# A minibinder against Ubiquinol-cytochrome C chaperone

The target was the Ubiquinol-cytochrome C chaperone from Hyphomicrobiales.

Target sequence: MALPQPGALVKRVEVGVTPEHGFGKAGPARGRARDVRVIFGLFGRSRERRAPVDALFARLAEASRQPALYRSCGVPDTFEGRFESLTLHLFLLLRRLRDLPAPAADLSQELVDACFAYLELGFRNGGVSDIAVPKRMKKIGQSLYGRLKAYEAALDEPGPEALIEALRRNVGAGEGAEQLARYALDSAERLAGRDLAAILSEGQLFPTLTAGETRHDA

Starting binder sequence: MTLKEYVRRMMEELSNRDRFFNRVLIEAYLQGDREEADELAEQVMELMDEGDFDGIADLLEEHYEFVDDD

In silico complex, binder last:
Amino acid sequence: MALPQPGALVKRVEVGVTPEHGFGKAGPARGRARDVRVIFGLFGRSRERRAPVDALFARLAEASRQPALYRSCGVPDTFEGRFESLTLHLFLLLRRLRDLPAPAADLSQELVDACFAYLELGFRNGGVSDIAVPKRMKKIGQSLYGRLKAYEAALDEPGPEALIEALRRNVGAGEGAEQLARYALDSAERLAGRDLAAILSEGQLFPTLTAGETRHDA
Amino acid sequence: MTLKEYVRRMMEELSNRDRFFNRVLIEAYLQGDREEADELAEQVMELMDEGDFDGIADLLEEHYEFVDDD
Repeated sequence: MALPQPGALVKRVEVGVTPEHGFGKAGPARGRARDVRVIFGLFGRSRERRAPVDALFARLAEASRQPALYRSCGVPDTFEGRFESLTLHLFLLLRRLRDLPAPAADLSQELVDACFAYLELGFRNGGVSDIAVPKRMKKIGQSLYGRLKAYEAALDEPGPEALIEALRRNVGAGEGAEQLARYALDSAERLAGRDLAAILSEGQLFPTLTAGETRHDA
Repeated sequence: MTLKEYVRRMMEELSNRDRFFNRVLIEAYLQGDREEADELAEQVMELMDEGDFDGIADLLEEHYEFVDDD
């Protein structure tokens, strides 16, 4: 009967100066309270916060399903392709949120939770047994983390070539990888100008690709 | 409550294991120190495969402080 009282894991504060971050900060400002990054404190008490997260995730998922991504950018029209598209969009948003102050890190964790709930429901609705779902979800988690690392490393390189190759390899985008990379870079540029309030508000976070941009007449 | 007790309680339910695993990986990504984050992620994956939840709690204490939220 005990109601869980969420505990919080707090990142140990690094006290250091790096040339990349100016005077001793990884970000512009830390909150006046402790740097709280809650890994386990979100269960059971975030109902009011879930509505904004659910709305944001819905817009992210909708952008990941744009038909032009599949027609012109090489995303395979398979479950795996839809996973890769979702993961790419999630990466772009998480990358921006990482540079934003609290509570952006909490929002990032909630978005990932929503993503996994979405994928888990898809497995169950697709007939994956209750016993098999946890193993599938573990593999999804490992794949997601691998994609985050790969796309981050690609964006650390100058020019678009590393990103094109990462998308060709991970998405299987073939000849569409260059156009997919331009979409991803445009997405990153659009997100770079938005603070947390702008991200949570209504509006397009990702480019809208139109049918007139496709080259396929089949 | 100690972190070990908290981790054990969360791990008693299978759905919590996946969420815990993913949250640790994402927290490591959000840190920005990619080499340390990669080591943490690999250690967590090994300990999860072994079912060594006390080991996970010990590992987390090296990187985080556990505090009560209320």

All structures and binding effects described here were computed, and none was measured.

## The second helix and the C-terminal strand

The first variant paired the binder edits Asn22Phe and Tyr64Phe, and predicted binding was greatly reduced. Asn22, in the second helix, had rested against target Phe116. Tyr64, in the C-terminal strand, had covered target Leu9, Val10, Lys11 and Ile39, with a backbone hydrogen bond to Arg12. One edit added bulk and the other removed a hydroxyl, but no reliable pose emerged to show which mattered.

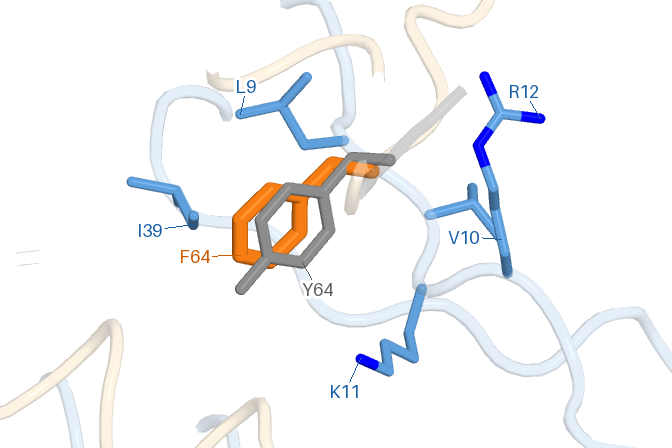
Tyr64Phe is laid onto the earlier pose, with the old side chain gray, the new one orange, and target Leu9, Val10, Lys11, Arg12 and Ile39 blue. These views use one predicted model apiece and draw its polar contacts as dashes; the discussion ignores those that don't recur across predictions.

Asp38Leu with Tyr64Arg was predicted to bind worse than the starting design. Asp38, in the third helix, had made a hydrogen bond to target Tyr145 and a salt bridge to Lys149, neither available to a leucine side chain. Arginine at position 64 may also have been unwelcome near target Lys11 and Arg12, though the pose was too uncertain to confirm either idea.

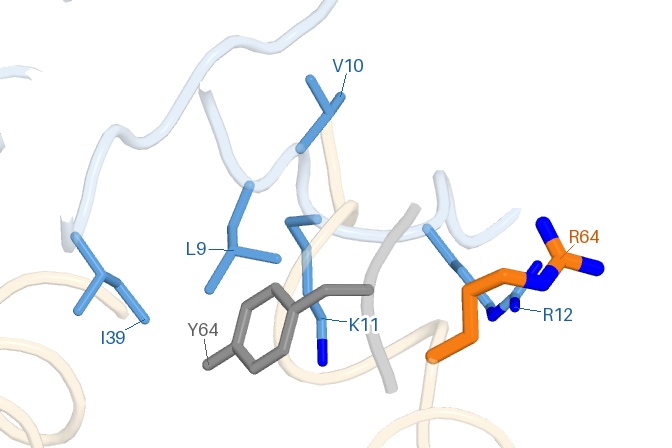
Tyr64Arg is laid onto the earlier pose beside target Leu9, Val10, Lys11, Arg12 and Ile39.

Asn22Val and Gln31Glu together were strongly disfavored by the calculation. Gln31, at the end of the second helix, had touched and hydrogen-bonded to target Lys11. Glutamate might have paired with that lysine, while valine put a branched, nonpolar group where an amide had met target Phe116. The binder could not be placed with confidence, and the cause stayed unresolved.

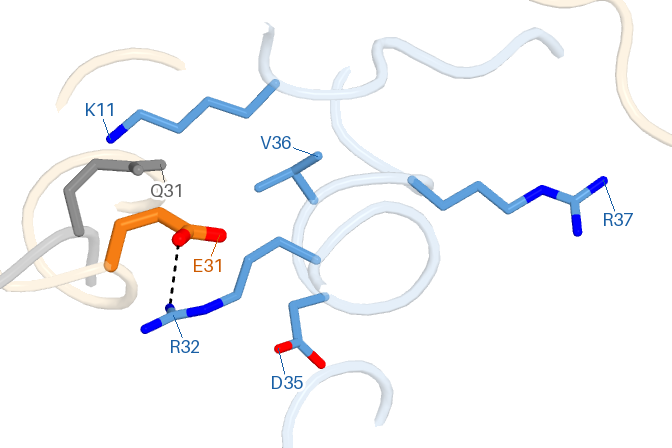
Gln31Glu is shown with target Lys11, Arg32, Asp35, Val36 and Arg37.

With Leu30Phe and Tyr64Phe, the modelled interface deteriorated. Leu30, in the second helix, had fitted against target Arg98 and Ser108, where a rigid ring may have been too large. Again there was no dependable pose, and the starting design remained the current lead.

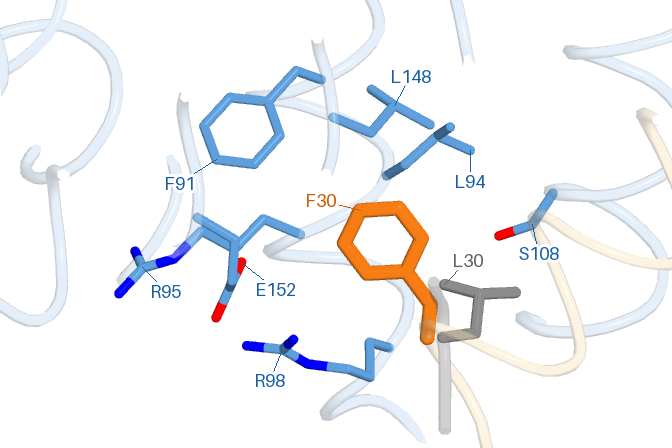
Leu30Phe appears among target residues including Leu94, Arg98, Ser108 and Leu148.

## Along the helical face

Asp18Tyr and Met45Asp came next, and predicted binding improved. In the second helix, Asp18 had only grazed target Pro134, Met137 and Lys138, whereas tyrosine lay against them and hydrogen-bonded to target Glu120. In the third helix, position 45 exchanged contact with target Gln142 for a salt bridge to Lys138. A ring suits the nonpolar parts of proline, methionine and lysine, and a carboxylate suits the lysine's tip, so either edit could have helped. Both were carried forward.

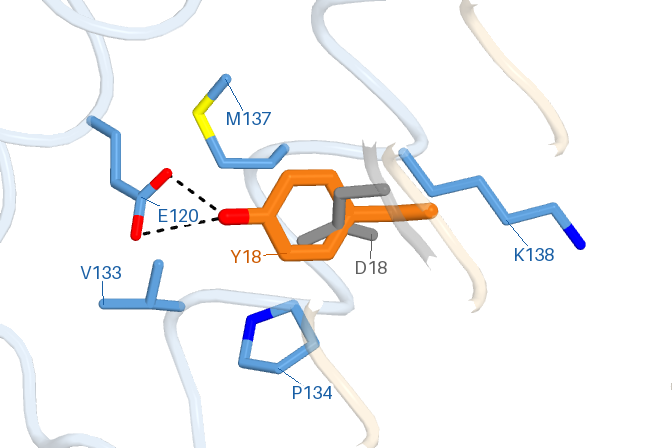
Asp18Tyr is shown with target Glu120, Pro134, Met137 and Lys138.

Glu27Met, made alone, greatly improved the modelled interface. This second-helix glutamate had formed a salt bridge with target Arg37 and touched Ile39. Methionine instead settled against target Val38, Ser108 and Gln109, and the pose shifted, bringing binder Met11 onto target Asp130, Ile131 and Pro134. An uncharged, flexible chain was probably easier to bury here than a carboxylate. This variant became the current lead.

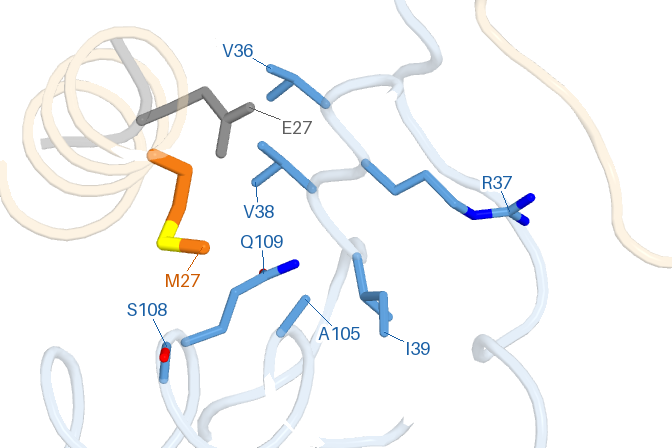
Glu27Met is shown near target Arg37, Val38, Ile39, Ser108 and Gln109.

At the same position, Met27Phe was predicted to bind far worse. The ring still reached target Val38 and Gln109 but traded Ser108 for Phe40, and nearby binder Arg23 and Val24 lost contact with target Leu42 and Val38, respectively. Hydrophobicity alone seemed insufficient, perhaps because methionine could bend into a space that a ring could not.

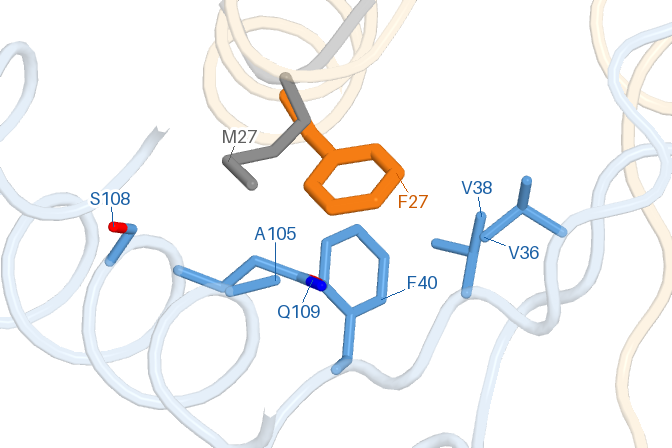
Met27Phe appears beside target Val38, Phe40, Ser108 and Gln109.

Asn16Gln with Tyr64Phe left predicted binding essentially unchanged. The longer amide in the second helix rested on target Phe43, which asparagine had only brushed. In a shifted pose, Phe64 kept target Val36 but lost the tyrosine's contacts with Leu9 through Arg12. Gains and losses may have cancelled, and neither edit was kept.

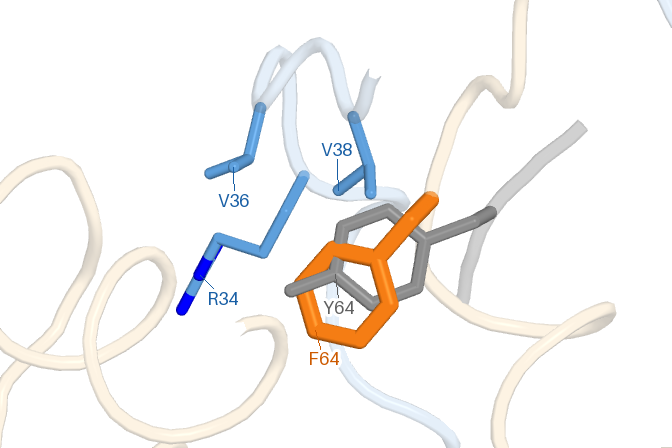
Tyr64Phe is shown near target Arg34, Val36 and Val38, with the old binder laid onto the new pose.

Leu25Glu sharply reduced predicted binding. Both side chains lay against target Tyr145 from the second helix, but the pose moved and binder Met11 lost its contacts around target Pro134. A carboxylate held against an aromatic ring gives up water for little return, which probably made it a poor substitute for leucine.

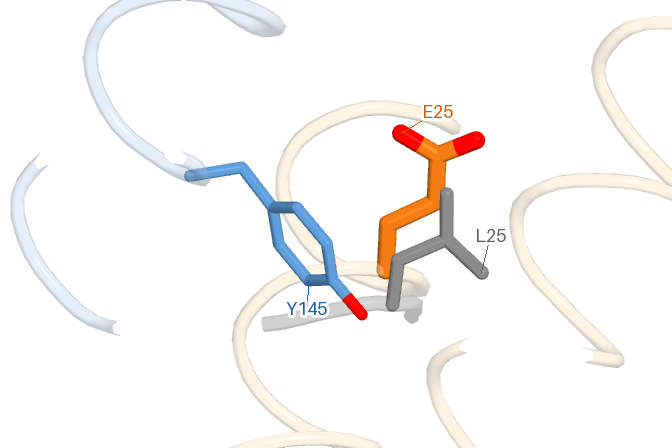
Leu25Glu is shown against target Tyr145.

## The strand and the start of the third helix

The strand edits Tyr64Pro and Val67Glu were disfavored by the calculation. Tyr64 had lain across target Leu9 through Lys11, while Val67 had paired its backbone with target Ala8 and touched Val10. Neither replacement held a lasting contact. Proline lacks a backbone NH and glutamate favors strands less than valine does, so either may have loosened the pairing.

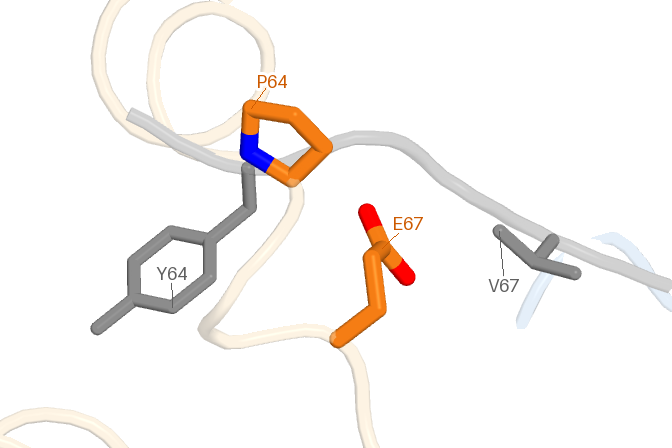
Tyr64Pro and Val67Glu are shown with the old binder laid onto the new pose and no target residue near enough to draw.

After Arg34Ser, at the start of the binder's third helix, the modelled interface deteriorated severely. Arginine had formed salt bridges with target Glu152 and Asp156, whereas serine only touched Lys149 in a shifted pose. The likely cost was the loss of a long, positive side chain able to span that acidic patch.

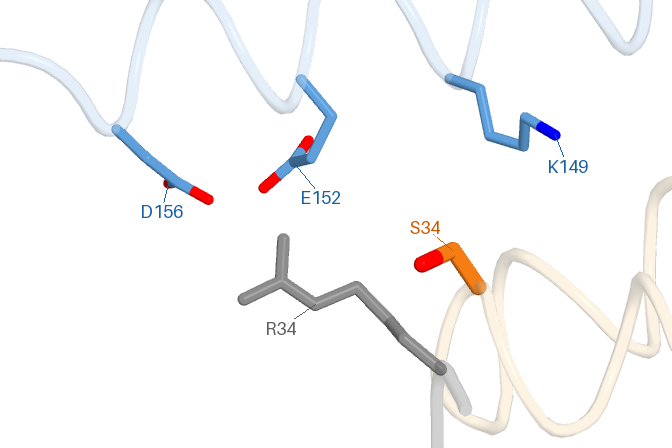
Arg34Ser is shown with target Lys149, Glu152 and Asp156.

Combining Arg34Ser with Tyr64Phe gave a variant predicted to bind worse than the current lead. Ser34 touched target Lys149 and made a backbone hydrogen bond to Tyr145, but the salt bridges were again missing. Phe64 moved from the target strand around Val10 to Val38 and Ile39. The penalty was smaller than for Arg34Ser alone, for reasons the contacts did not settle.

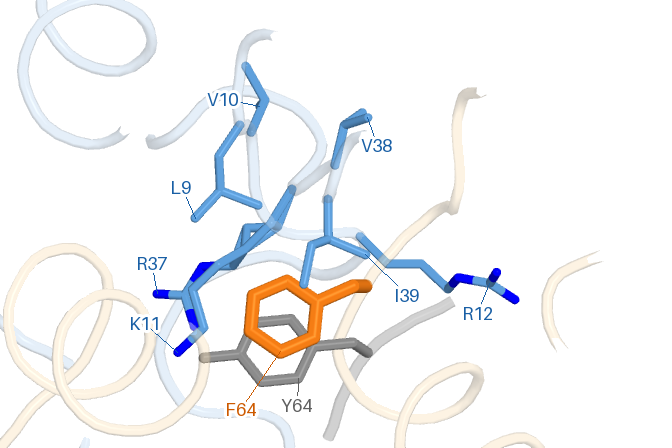
Tyr64Phe appears with target Leu9 through Arg12 and Arg37 through Ile39.

Tyr64Met and Glu65Lys reduced predicted binding. Glu65 had paired its backbone with target Val10 and formed a salt bridge with Arg12, while lysine found no stable partner. Met64 merely skimmed target Val36, without the tyrosine's broad coverage. Charge reversal beside an arginine and loss of the ring were both plausible causes.

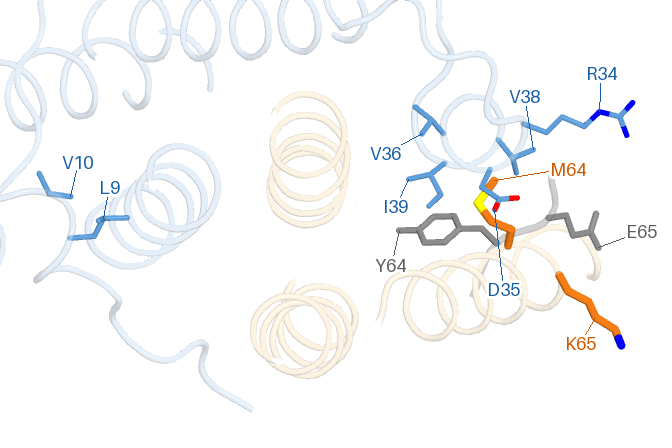
Tyr64Met and Glu65Lys are shown near target Leu9, Val10, Val36 and Val38.

## The two ends of the second helix

Leu14Glu together with Tyr29Arg was favored by the calculation. Position 14 touched target Pro134 both before and after. Arg29 preserved the tyrosine's contacts with target Tyr145 and Lys149 and turned simple contact with Glu152 into a salt bridge, plausibly a better match for this acidic patch. The pose shifted and binder Met11 lost its contacts around target Pro134, suggesting that these were dispensable. Both edits entered the current lead.

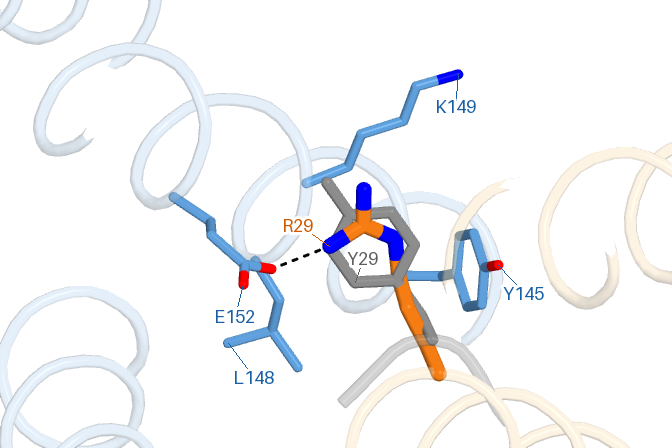
Tyr29Arg is shown with target Tyr145, Leu148, Lys149 and Glu152.

The reversion Arg29Tyr, joined by Val67Glu, was predicted to bind much worse. Tyr29 lay on target Tyr145 and Leu148 without the salt bridge to Glu152. Glu67 found a salt bridge with target Arg37 but gave up the valine's backbone pairing with Ala8 and contact with Val10. This variant could not separate the two effects.

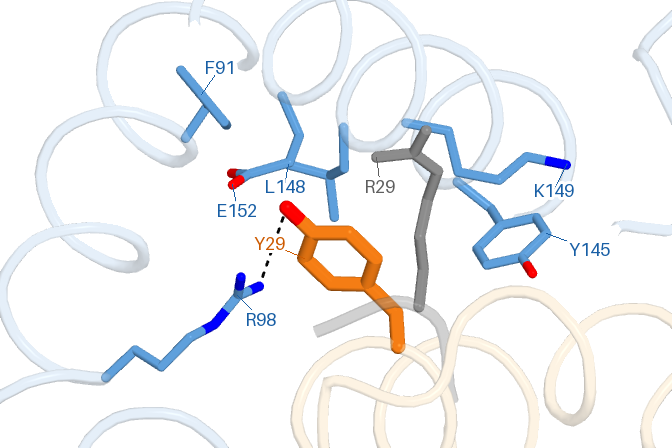
Arg29Tyr appears among target Arg98, Tyr145, Leu148, Lys149 and Glu152.

Arg29Tyr by itself greatly reduced predicted binding. Tyrosine hydrogen-bonded to target Glu152 and the backbone of Leu148, yet the pose moved, and binder Ser15 lost its hydrogen bond to target Glu120. With Glu14 still present, this isolated the importance of Arg29 in that design and suggested that neutral hydrogen bonds could not replace its charge pairing.

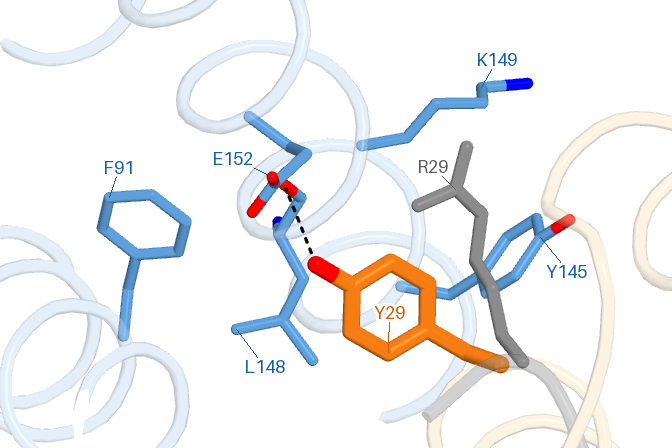
Arg29Tyr is shown with target Phe91, Tyr145, Leu148, Lys149 and Glu152.

Arg19Phe was heavily disfavored by the calculation. Arginine had bridged target Asp113 and Glu120 while lying along Phe116, Ala117 and Met137. Phenylalanine touched only target Phe43. The site apparently called for both a long aliphatic stem and a positive tip.

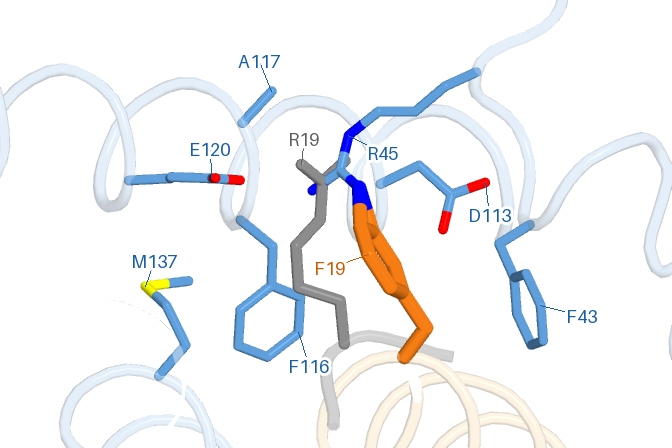
Arg19Phe is shown near target Phe43, Asp113, Phe116, Glu120 and Met137.

With Tyr18Trp and Asp45Glu, the modelled interface deteriorated greatly. Tryptophan kept the tyrosine's contact with target Lys138 but exchanged Pro134 for Met137, and Glu45 scarcely met target Gln142, on which aspartate had rested. Binder Ser15 also lost target Glu120 and Pro134. Both edits enlarged a side chain while keeping its character, so either may have disturbed a close fit. Neither was kept.

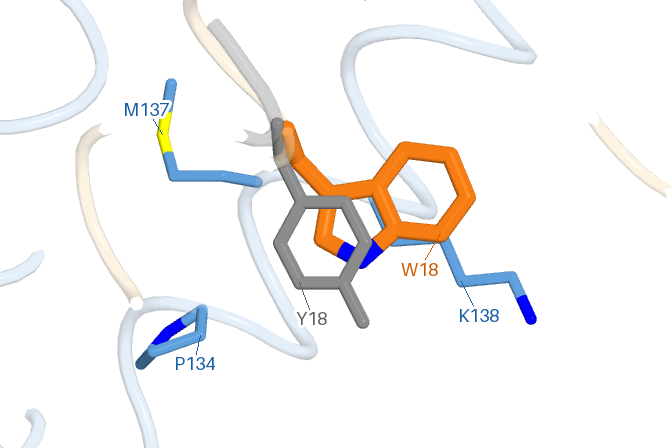
Tyr18Trp appears beside target Pro134, Met137 and Lys138.

## The interface as a whole

The best design carried Leu14Glu, Asp18Tyr, Glu27Met, Tyr29Arg and Met45Asp. It was predicted to bind far better than the starting design, with a confidently modelled interface.

Final binder sequence: MTLKEYVRRMMEEESNRYRFFNRVLIMARLQGDREEADELAEQVDELMDEGDFDGIADLLEEHYEFVDDD

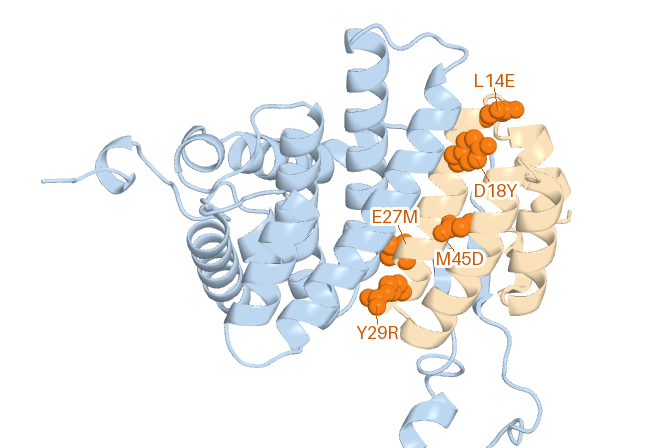
The final complex shows the target in pale blue and the binder in pale orange, with side chains that differ from the start as orange spheres.

The predictions favored a second helix with a nonpolar middle and positive charge to either side. Binder Leu25 covered target Tyr145, Ile26 (never edited) lay among target Val112, Phe116 and Leu144, and flexible Met27 fitted against target Phe40, Ser108 and Gln109. Binder Arg19 paired with target Asp113 and Glu120, while binder Arg29 and, from the third helix, Arg34 met the patch formed by target Glu152 and Asp156. Single edits supported the choices at positions 19, 25, 27, 29 and 34. Tyr18 and Asp45 were favored only as a pair, and Glu14 had no demonstrated benefit of its own.

The calculations also favored keeping binder Tyr64, Glu65 and Val67 as a strand alongside target Ala8 through Arg12, although phenylalanine at 64 was tolerated in one combination. They argued against acids at 25 or 27, a rigid ring at 27, and the neutral replacements tried for the arginines at 19, 29 and 34. Less certainly, because the edits came in pairs, they disfavored nonpolar residues at 22 or 38, larger ones at 18, 30 or 45, and proline or new charges in the strand.